Interviewer: A methionine sits on a strand of our target, the head-tail joining protein, where all three binding loops of a nanobody meet it. These are the sequences, each numbered sequentially rather than by an antibody scheme.

Target: METFFHFERLVEKYERPTTYTVETEGYRDPATGRWVPGVPDTSVRMVAVLPVDSQTIYQSGGRITSGERMLYTRYPLDVRGHIEYEGARWTIERFGDFTEYGDFYRYIARREATA

Starting nanobody: QVQLVESGGGPVEAGGSLRLSCAASGRTDSIKMVAWFRQAPGKEREFLSVLSWSNGGASIADSVKGRFTMSRDPAKITVYLQMNGLKPEDTAVYYCAATNRYELPLRTITLPMDDWGQGTQVTVSS

Predicted structure:
Amino acid sequence: METFFHFERLVEKYERPTTYTVETEGYRDPATGRWVPGVPDTSVRMVAVLPVDSQTIYQSGGRITSGERMLYTRYPLDVRGHIEYEGARWTIERFGDFTEYGDFYRYIARREATA
Amino acid sequence: QVQLVESGGGPVEAGGSLRLSCAASGRTDSIKMVAWFRQAPGKEREFLSVLSWSNGGASIADSVKGRFTMSRDPAKITVYLQMNGLKPEDTAVYYCAATNRYELPLRTITLPMDDWGQGTQVTVSS
């Protein structure tokens, strides 16, 4: 109960308009035979991007480090999607069975490796 | 049921600056985001910037990043678009829009906005 109220204040303070993209599937045009690549579906979402707390890092057994971020959103995100944050692209992962948290959703964001 | 009124447009010399205002009235307690758009003659409406109403956090489109900034004055229930280093290609009608949503699809951005202003003309001479 109290954790939900704390979460609400945290999200309200830190949420920012954030570019969010979900890749779409390409298809082969039946009329021409050409491959038509999917067009990314981009939107702005209100997202709080915060450091991952030390307990979560410790409990992950090395799967999550200080290099990841915790995302808090008011709407579910697609884990096939990504966000733009601090000049980098971050992929979205479920936060185990704890993605839903009261009136909010939690995810792990993992910075994409550069080519 | 939010009324939006833009002002501050007009003619300006290339390299100059303008500050646009968008005053909100009506059911302003429902606003979650306010955005600026522009539409040049013969072109599609272009997204420029969006601001979180609750904390003033903003995001600026890459095409104008570094030249345009967005801010708000909650006491006056007004948002601003500061435009610096203006170029003739910035000539357009500028619109503000508000939504009560926490999401704004960029591909079809104009469809999900709940309320629009009437627009203000900006004309940049070379």

Designer: That is the target's Met46, touched by the binder's Met33 in CDR1, Ser52 in CDR2 and Tyr102 in CDR3. Every structure and binding effect here, however plausible, is computed rather than measured.

Interviewer: Take asparagine in place of Ser52 and arginine in place of Ser54, in CDR2. Ser52 rests on the target's Pro17 and Met46, while Ser54 grazes Glu12 and Glu15. Is this design a weaker or stronger partner?

Designer: Stronger, the predictions say, so it becomes the current lead. Asn52 keeps the packing and hydrogen-bonds to Glu15's backbone, while Arg54 forms a salt bridge with Glu12. Either could help along this acidic edge.

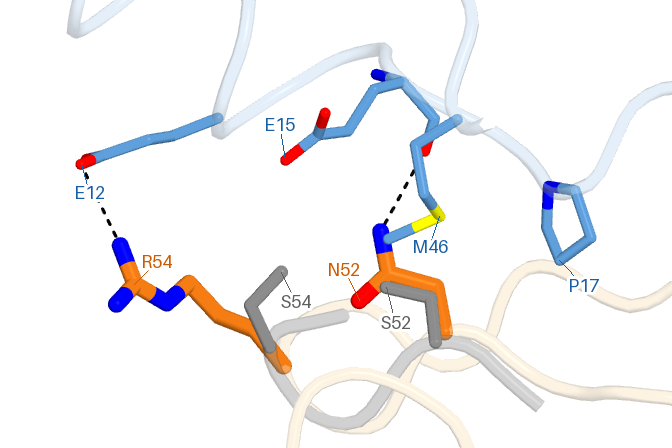
Asparagine at 52 and arginine at 54 near the target's Glu12, Glu15, Pro17 and Met46, with old side chains gray, new ones orange and target residues blue. Each close-up shows one of several predicted models, with close polar atoms joined by dashes; the description keeps to bonds found in a majority of the models.

Interviewer: CDR3's Leu106 pairs backbones with the target's Thr42 and lies against Thr42, Ser43 and Val44. True or false: methionine in its place costs binding.

Designer: True, the predicted loss is large. No reliable pose emerges, so the cause is unclear.

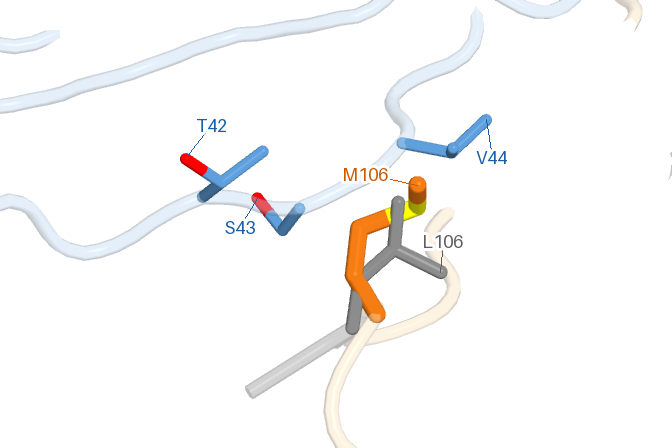
Methionine in place of Leu106, by the target's Thr42, Ser43 and Val44.

Interviewer: CDR2's Asn55 hydrogen-bonds to the target's Arg16 and the backbone of Glu12, Lys13 and Glu15. With tyrosine in place of Asn55 and histidine in place of Leu106, would the binder hold more firmly?

Designer: No, far less firmly in the prediction, with no trustworthy pose. A bulky ring may be unable to reproduce the small amide's bonds, but histidine could also be responsible.

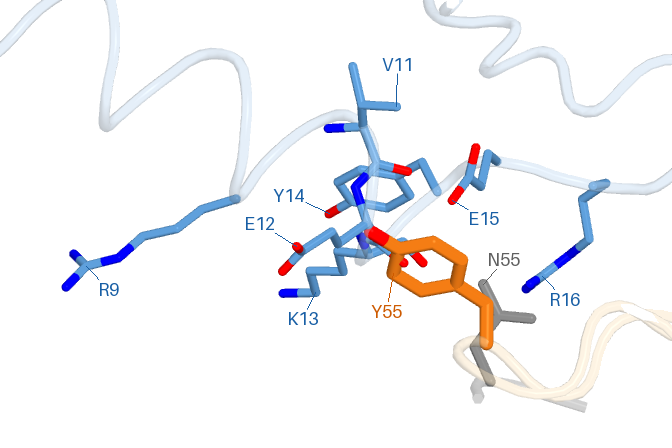
Tyrosine in place of Asn55, overlaid on the earlier pose near the target's Glu12, Lys13, Glu15 and Arg16.

Interviewer: Tell me whether glutamate in place of Leu111, a CDR3 residue without steady target contact, leaves binding better or worse.

Designer: Worse than the current lead, as computed. Glutamate makes no lasting contact either, so the interface offers no explanation.

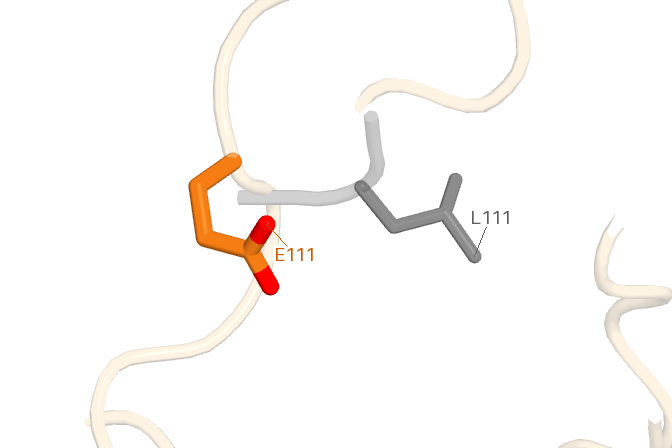
Glutamate in place of Leu111, with no target residue close enough to draw.

Interviewer: Next come tyrosine in place of Leu51, phenylalanine in place of Gly57, methionine in place of Glu103 and asparagine in place of Leu106. The first two brush the target's Pro17, Gly57 also skims Arg16, and Glu103 salt-bridges Arg45. How does binding shift, if at all?

Designer: Sharply downward in the model, leaving no dependable pose. Two new rings might crowd CDR2, though the mutations can't be separated.

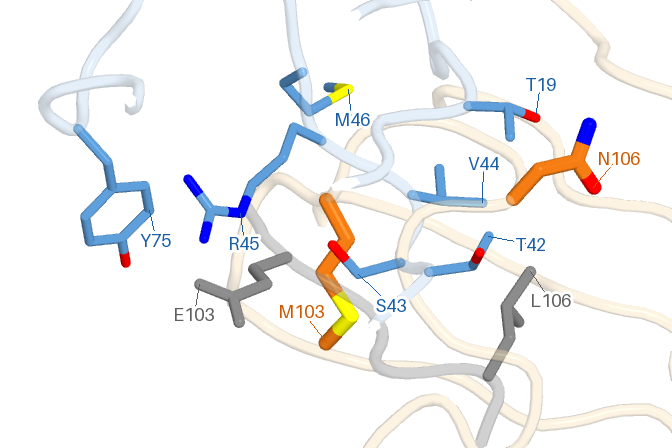
Asparagine at 106 and methionine at 103, overlaid on the earlier pose along the target's Thr42 to Met46.

Interviewer: Now combine threonine in place of Ser30, a CDR1 residue off the interface, with alanine in place of Gly57, methionine in place of Leu106 and glutamate in place of Leu111. Is the interaction likely to be reinforced?

Designer: Yes, reinforcement is predicted, and this becomes the current lead. Ala57 settles against the target's Arg16, and the binder's Ala58 gains a backbone hydrogen bond to it. Met106 keeps the Thr42 pairing, though Asn52 loses Glu15 and Pro17. The mutations at 106 and 111 each hurt alone, so context evidently matters, perhaps through better seating of CDR2.

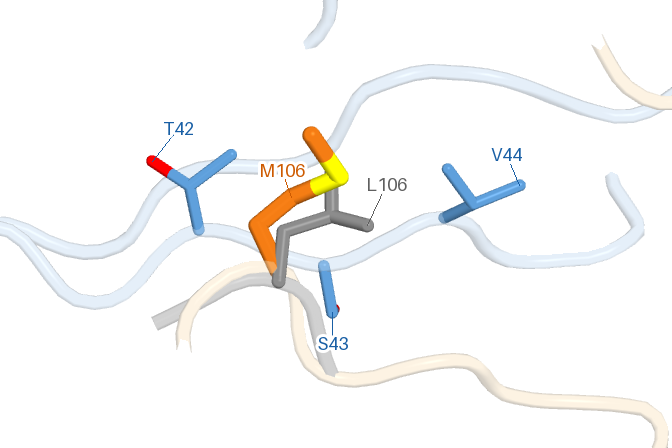
Methionine in place of Leu106, beside the target's Thr42, Ser43 and Val44.

Interviewer: Does asparagine in place of Asp114, which has no steady target contact from CDR3, make a weaker or stronger partner?

Designer: Stronger, by prediction, and it is carried forward. Asn114 stays off the target, but the binder's Met33 gains Pro17 and Asn52 recovers its Glu15 bond. Removing the charge may act indirectly.

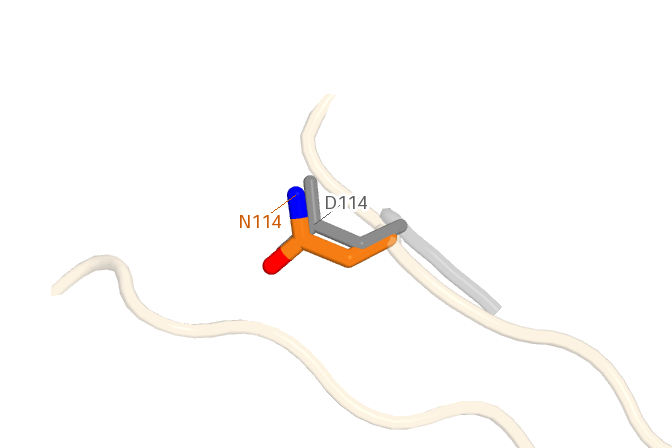
Asparagine in place of Asp114, with no target residue within drawing range.

Interviewer: Consider serine in place of Ala58, aspartate in place of Ser59, asparagine in place of Tyr102 and methionine in place of Leu104. Ala58 bonds to the target's Arg16 and Ser59 touches Pro17. Tyr102 and Leu104 pair backbones with Met46 and Val44 and lean on them, with Tyr102 also reaching Arg74. True or false: binding suffers.

Designer: True, computed binding falls steeply. The backbone bonds survive, but Asp59 only skims Pro17, and Asn102 trades Arg74 for Tyr75. Losing the aromatic ring beside Met46 is one plausible cause.

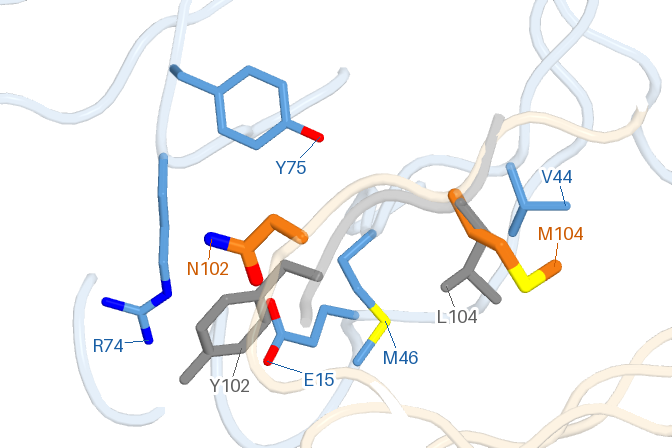
Asparagine at 102 and methionine at 104, near the target's Val44, Met46, Arg74 and Tyr75.

Interviewer: Suppose we have serine in place of Asp29, valine in place of Leu51, tryptophan in place of Glu103 and aspartate in place of Pro112. Only Glu103, bridging to the target's Arg45, has substantial contact. Would the grip be firmer?

Designer: Yes, it is modelled as firmer, giving a new current lead. Trp103 lies against Arg45 without the salt bridge, while the others remain peripheral. An aromatic face can suit arginine, although tryptophan isn't tested alone.

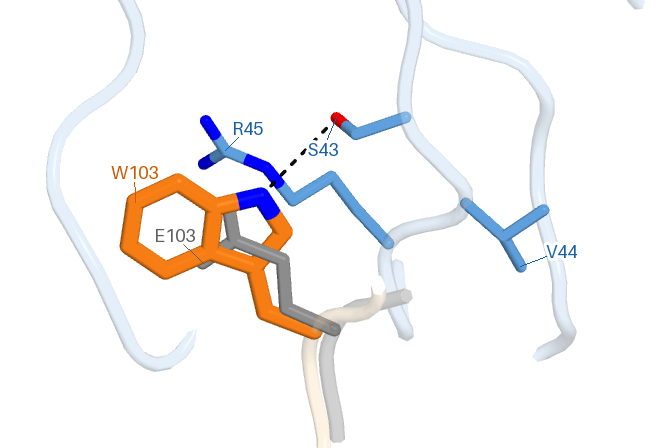
Tryptophan in place of Glu103, near the target's Ser43, Val44 and Arg45.

Interviewer: Then come leucine in place of Ala57, lysine in place of Ser59, and isoleucine in place of both Leu104 and Pro105. The old residues meet the target's Arg16, Pro17, Val44 and, faintly, Thr42 and Ser43, respectively. Better or worse?

Designer: Much worse, as predicted, with no credible pose. Larger side chains may crowd CDR2, or losing proline may loosen CDR3.

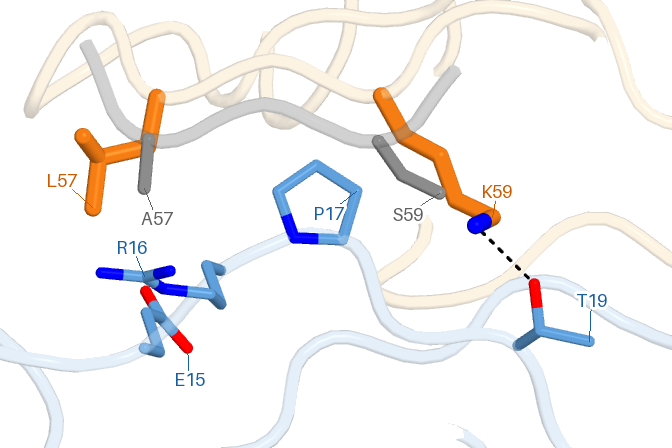
Leucine at 57 and lysine at 59, near the target's Glu15, Arg16, Pro17 and Thr19.

Interviewer: What about glutamine in place of Asn55, aspartate in place of Ala58, phenylalanine in place of Leu104 and valine in place of Pro105? Asn55 now bonds to the target's Lys13 and Glu15 backbone, Ala58 to Arg16 and Leu104 to Val44, while Pro105 grazes the strand. Which way does binding move?

Designer: Far downward, in the calculation. Phe104 and Val105 add packing, but the pose moves. Gln55 keeps only Glu15, and the bonds from Asn52 and Arg54 vanish. The longer amide may misalign CDR2.

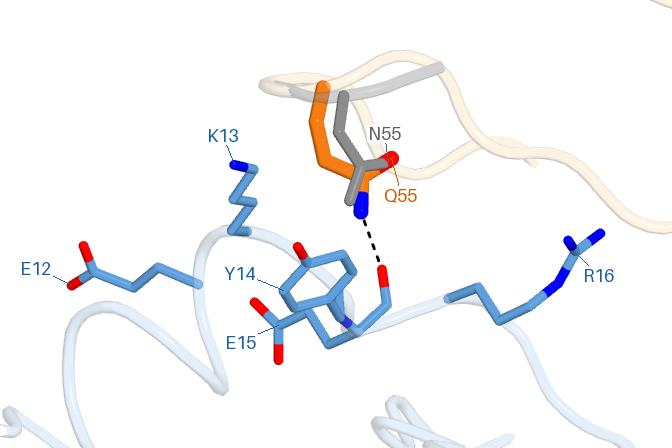
Glutamine in place of Asn55, beside the target's Glu12 to Arg16.

Interviewer: Is aspartate in place of Ser29, restoring a CDR1 residue away from the target, likely to reinforce the interaction?

Designer: No, predicted binding is left about as is, and serine stays. Aspartate makes no steady contact either, suggesting this position contributed little to the earlier gain.

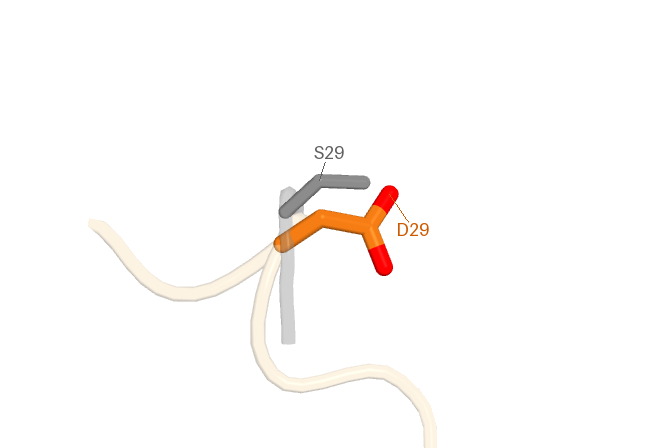
Aspartate in place of Ser29, with no target residue near enough to show.

Interviewer: Take tyrosine in place of Lys32, histidine in place of Arg54, glutamate in place of Ala57 and threonine in place of Pro105. Lys32 brushes the target's Met46, Arg54 bridges Glu12, Ala57 touches Arg16 and Pro105 skims the strand. Weaker or stronger?

Designer: Much weaker, the model indicates. Tyr32 bonds to Glu15 and Arg74, and Glu57 salt-bridges Arg16. But His54 loses Glu12, and Asn52 loses Glu15 and Pro17. The new bonds apparently don't make up for the old.

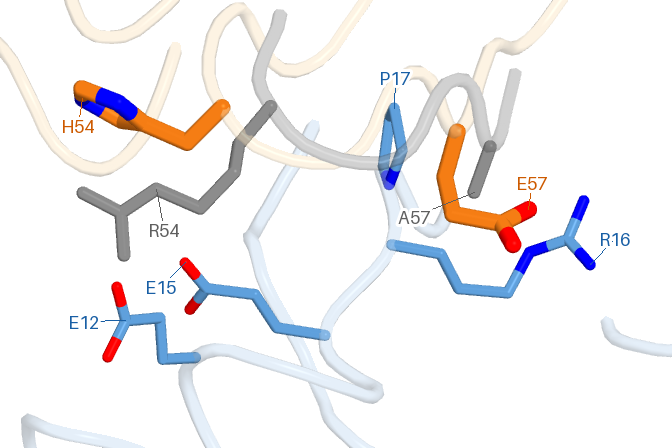
Glutamate at 57 and histidine at 54, near the target's Glu12, Glu15, Arg16 and Pro17.

Interviewer: Asn52 bonds to the target's Glu15 and rests on Pro17 and Met46. True or false: valine in its place costs binding.

Designer: False, predicted binding is roughly retained, and the current lead stands. Val52 nestles against Glu15, Arg16, Pro17 and Met46, so packing may offset the lost hydrogen bonds here and at Ala58.

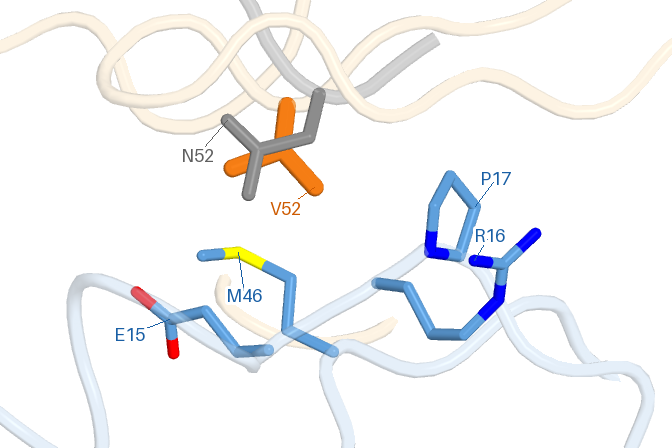
Valine in place of Asn52, among the target's Glu15, Arg16, Pro17 and Met46.

Interviewer: Consider phenylalanine in place of Met33, alanine in place of Asn52, asparagine in place of Arg54 and glutamate in place of Trp103. The first two cover the target's Pro17 and Met46, Arg54 bridges Glu12, and Trp103 meets Arg45. Would the binder hold more firmly?

Designer: No, it is expected to hold far less firmly. Glu103 regains its salt bridge and Asn54 bonds to Glu15, but the Glu12 bridge goes and Tyr102 loses Met46. Phenylalanine might be displacing that tyrosine.

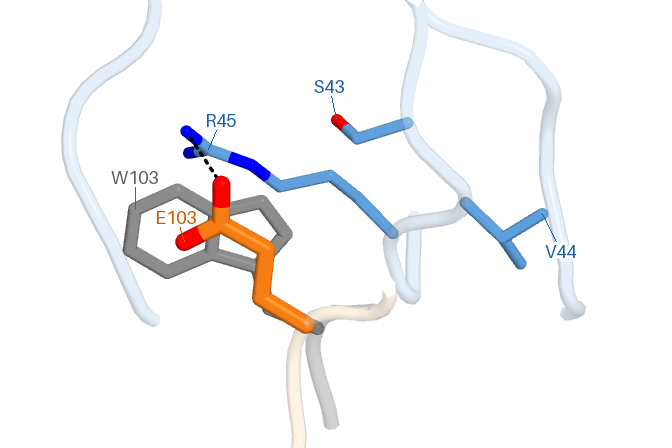
Glutamate in place of Trp103, by the target's Ser43, Val44 and Arg45.

Interviewer: Which design comes out best overall?

Designer: The one that introduces Trp103, predicted to bind far better than the start, with a confidently modelled interface: QVQLVESGGGPVEAGGSLRLSCAASGRTSTIKMVAWFRQAPGKEREFLSVVNWRNGAASIADSVKGRFTMSRDPAKITVYLQMNGLKPEDTAVYYCAATNRYWLPMRTITEDMNDWGQGTQVTVSS

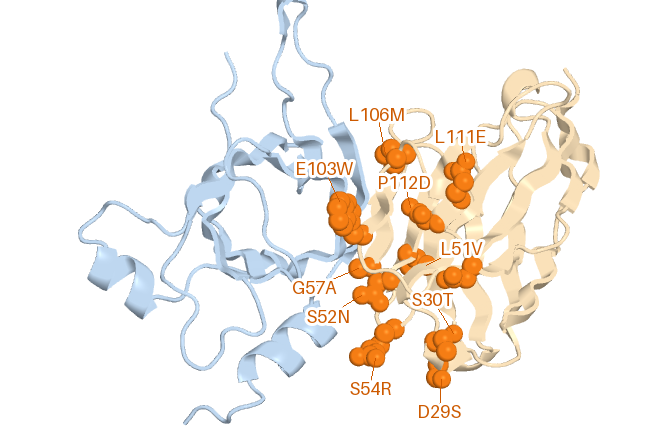
The final complex, with the target pale blue, the binder pale orange and side chains differing from the start as orange spheres.

Interviewer: What does this target want from a binder?

Designer: The predictions favor a CDR3 whose Tyr102, Leu104 and Met106 pair backbones with the target's Met46, Val44 and Thr42, with an aromatic at 102 and tryptophan at 103 against Arg45. The binder's Met33 and a compact asparagine or valine at 52 cover Pro17 and Met46. CDR2 does best with arginine at 54 for Glu12, asparagine at 55 for backbone bonds, and small residues at 57 to 59 along Arg16 and Pro17.

They disfavor bulk at 55 or 57, replacing Pro105, and trading away the Glu12 bridge, though that evidence comes from combined mutations. Position 106 is sensitive to context, and even residues off the interface can change predicted binding.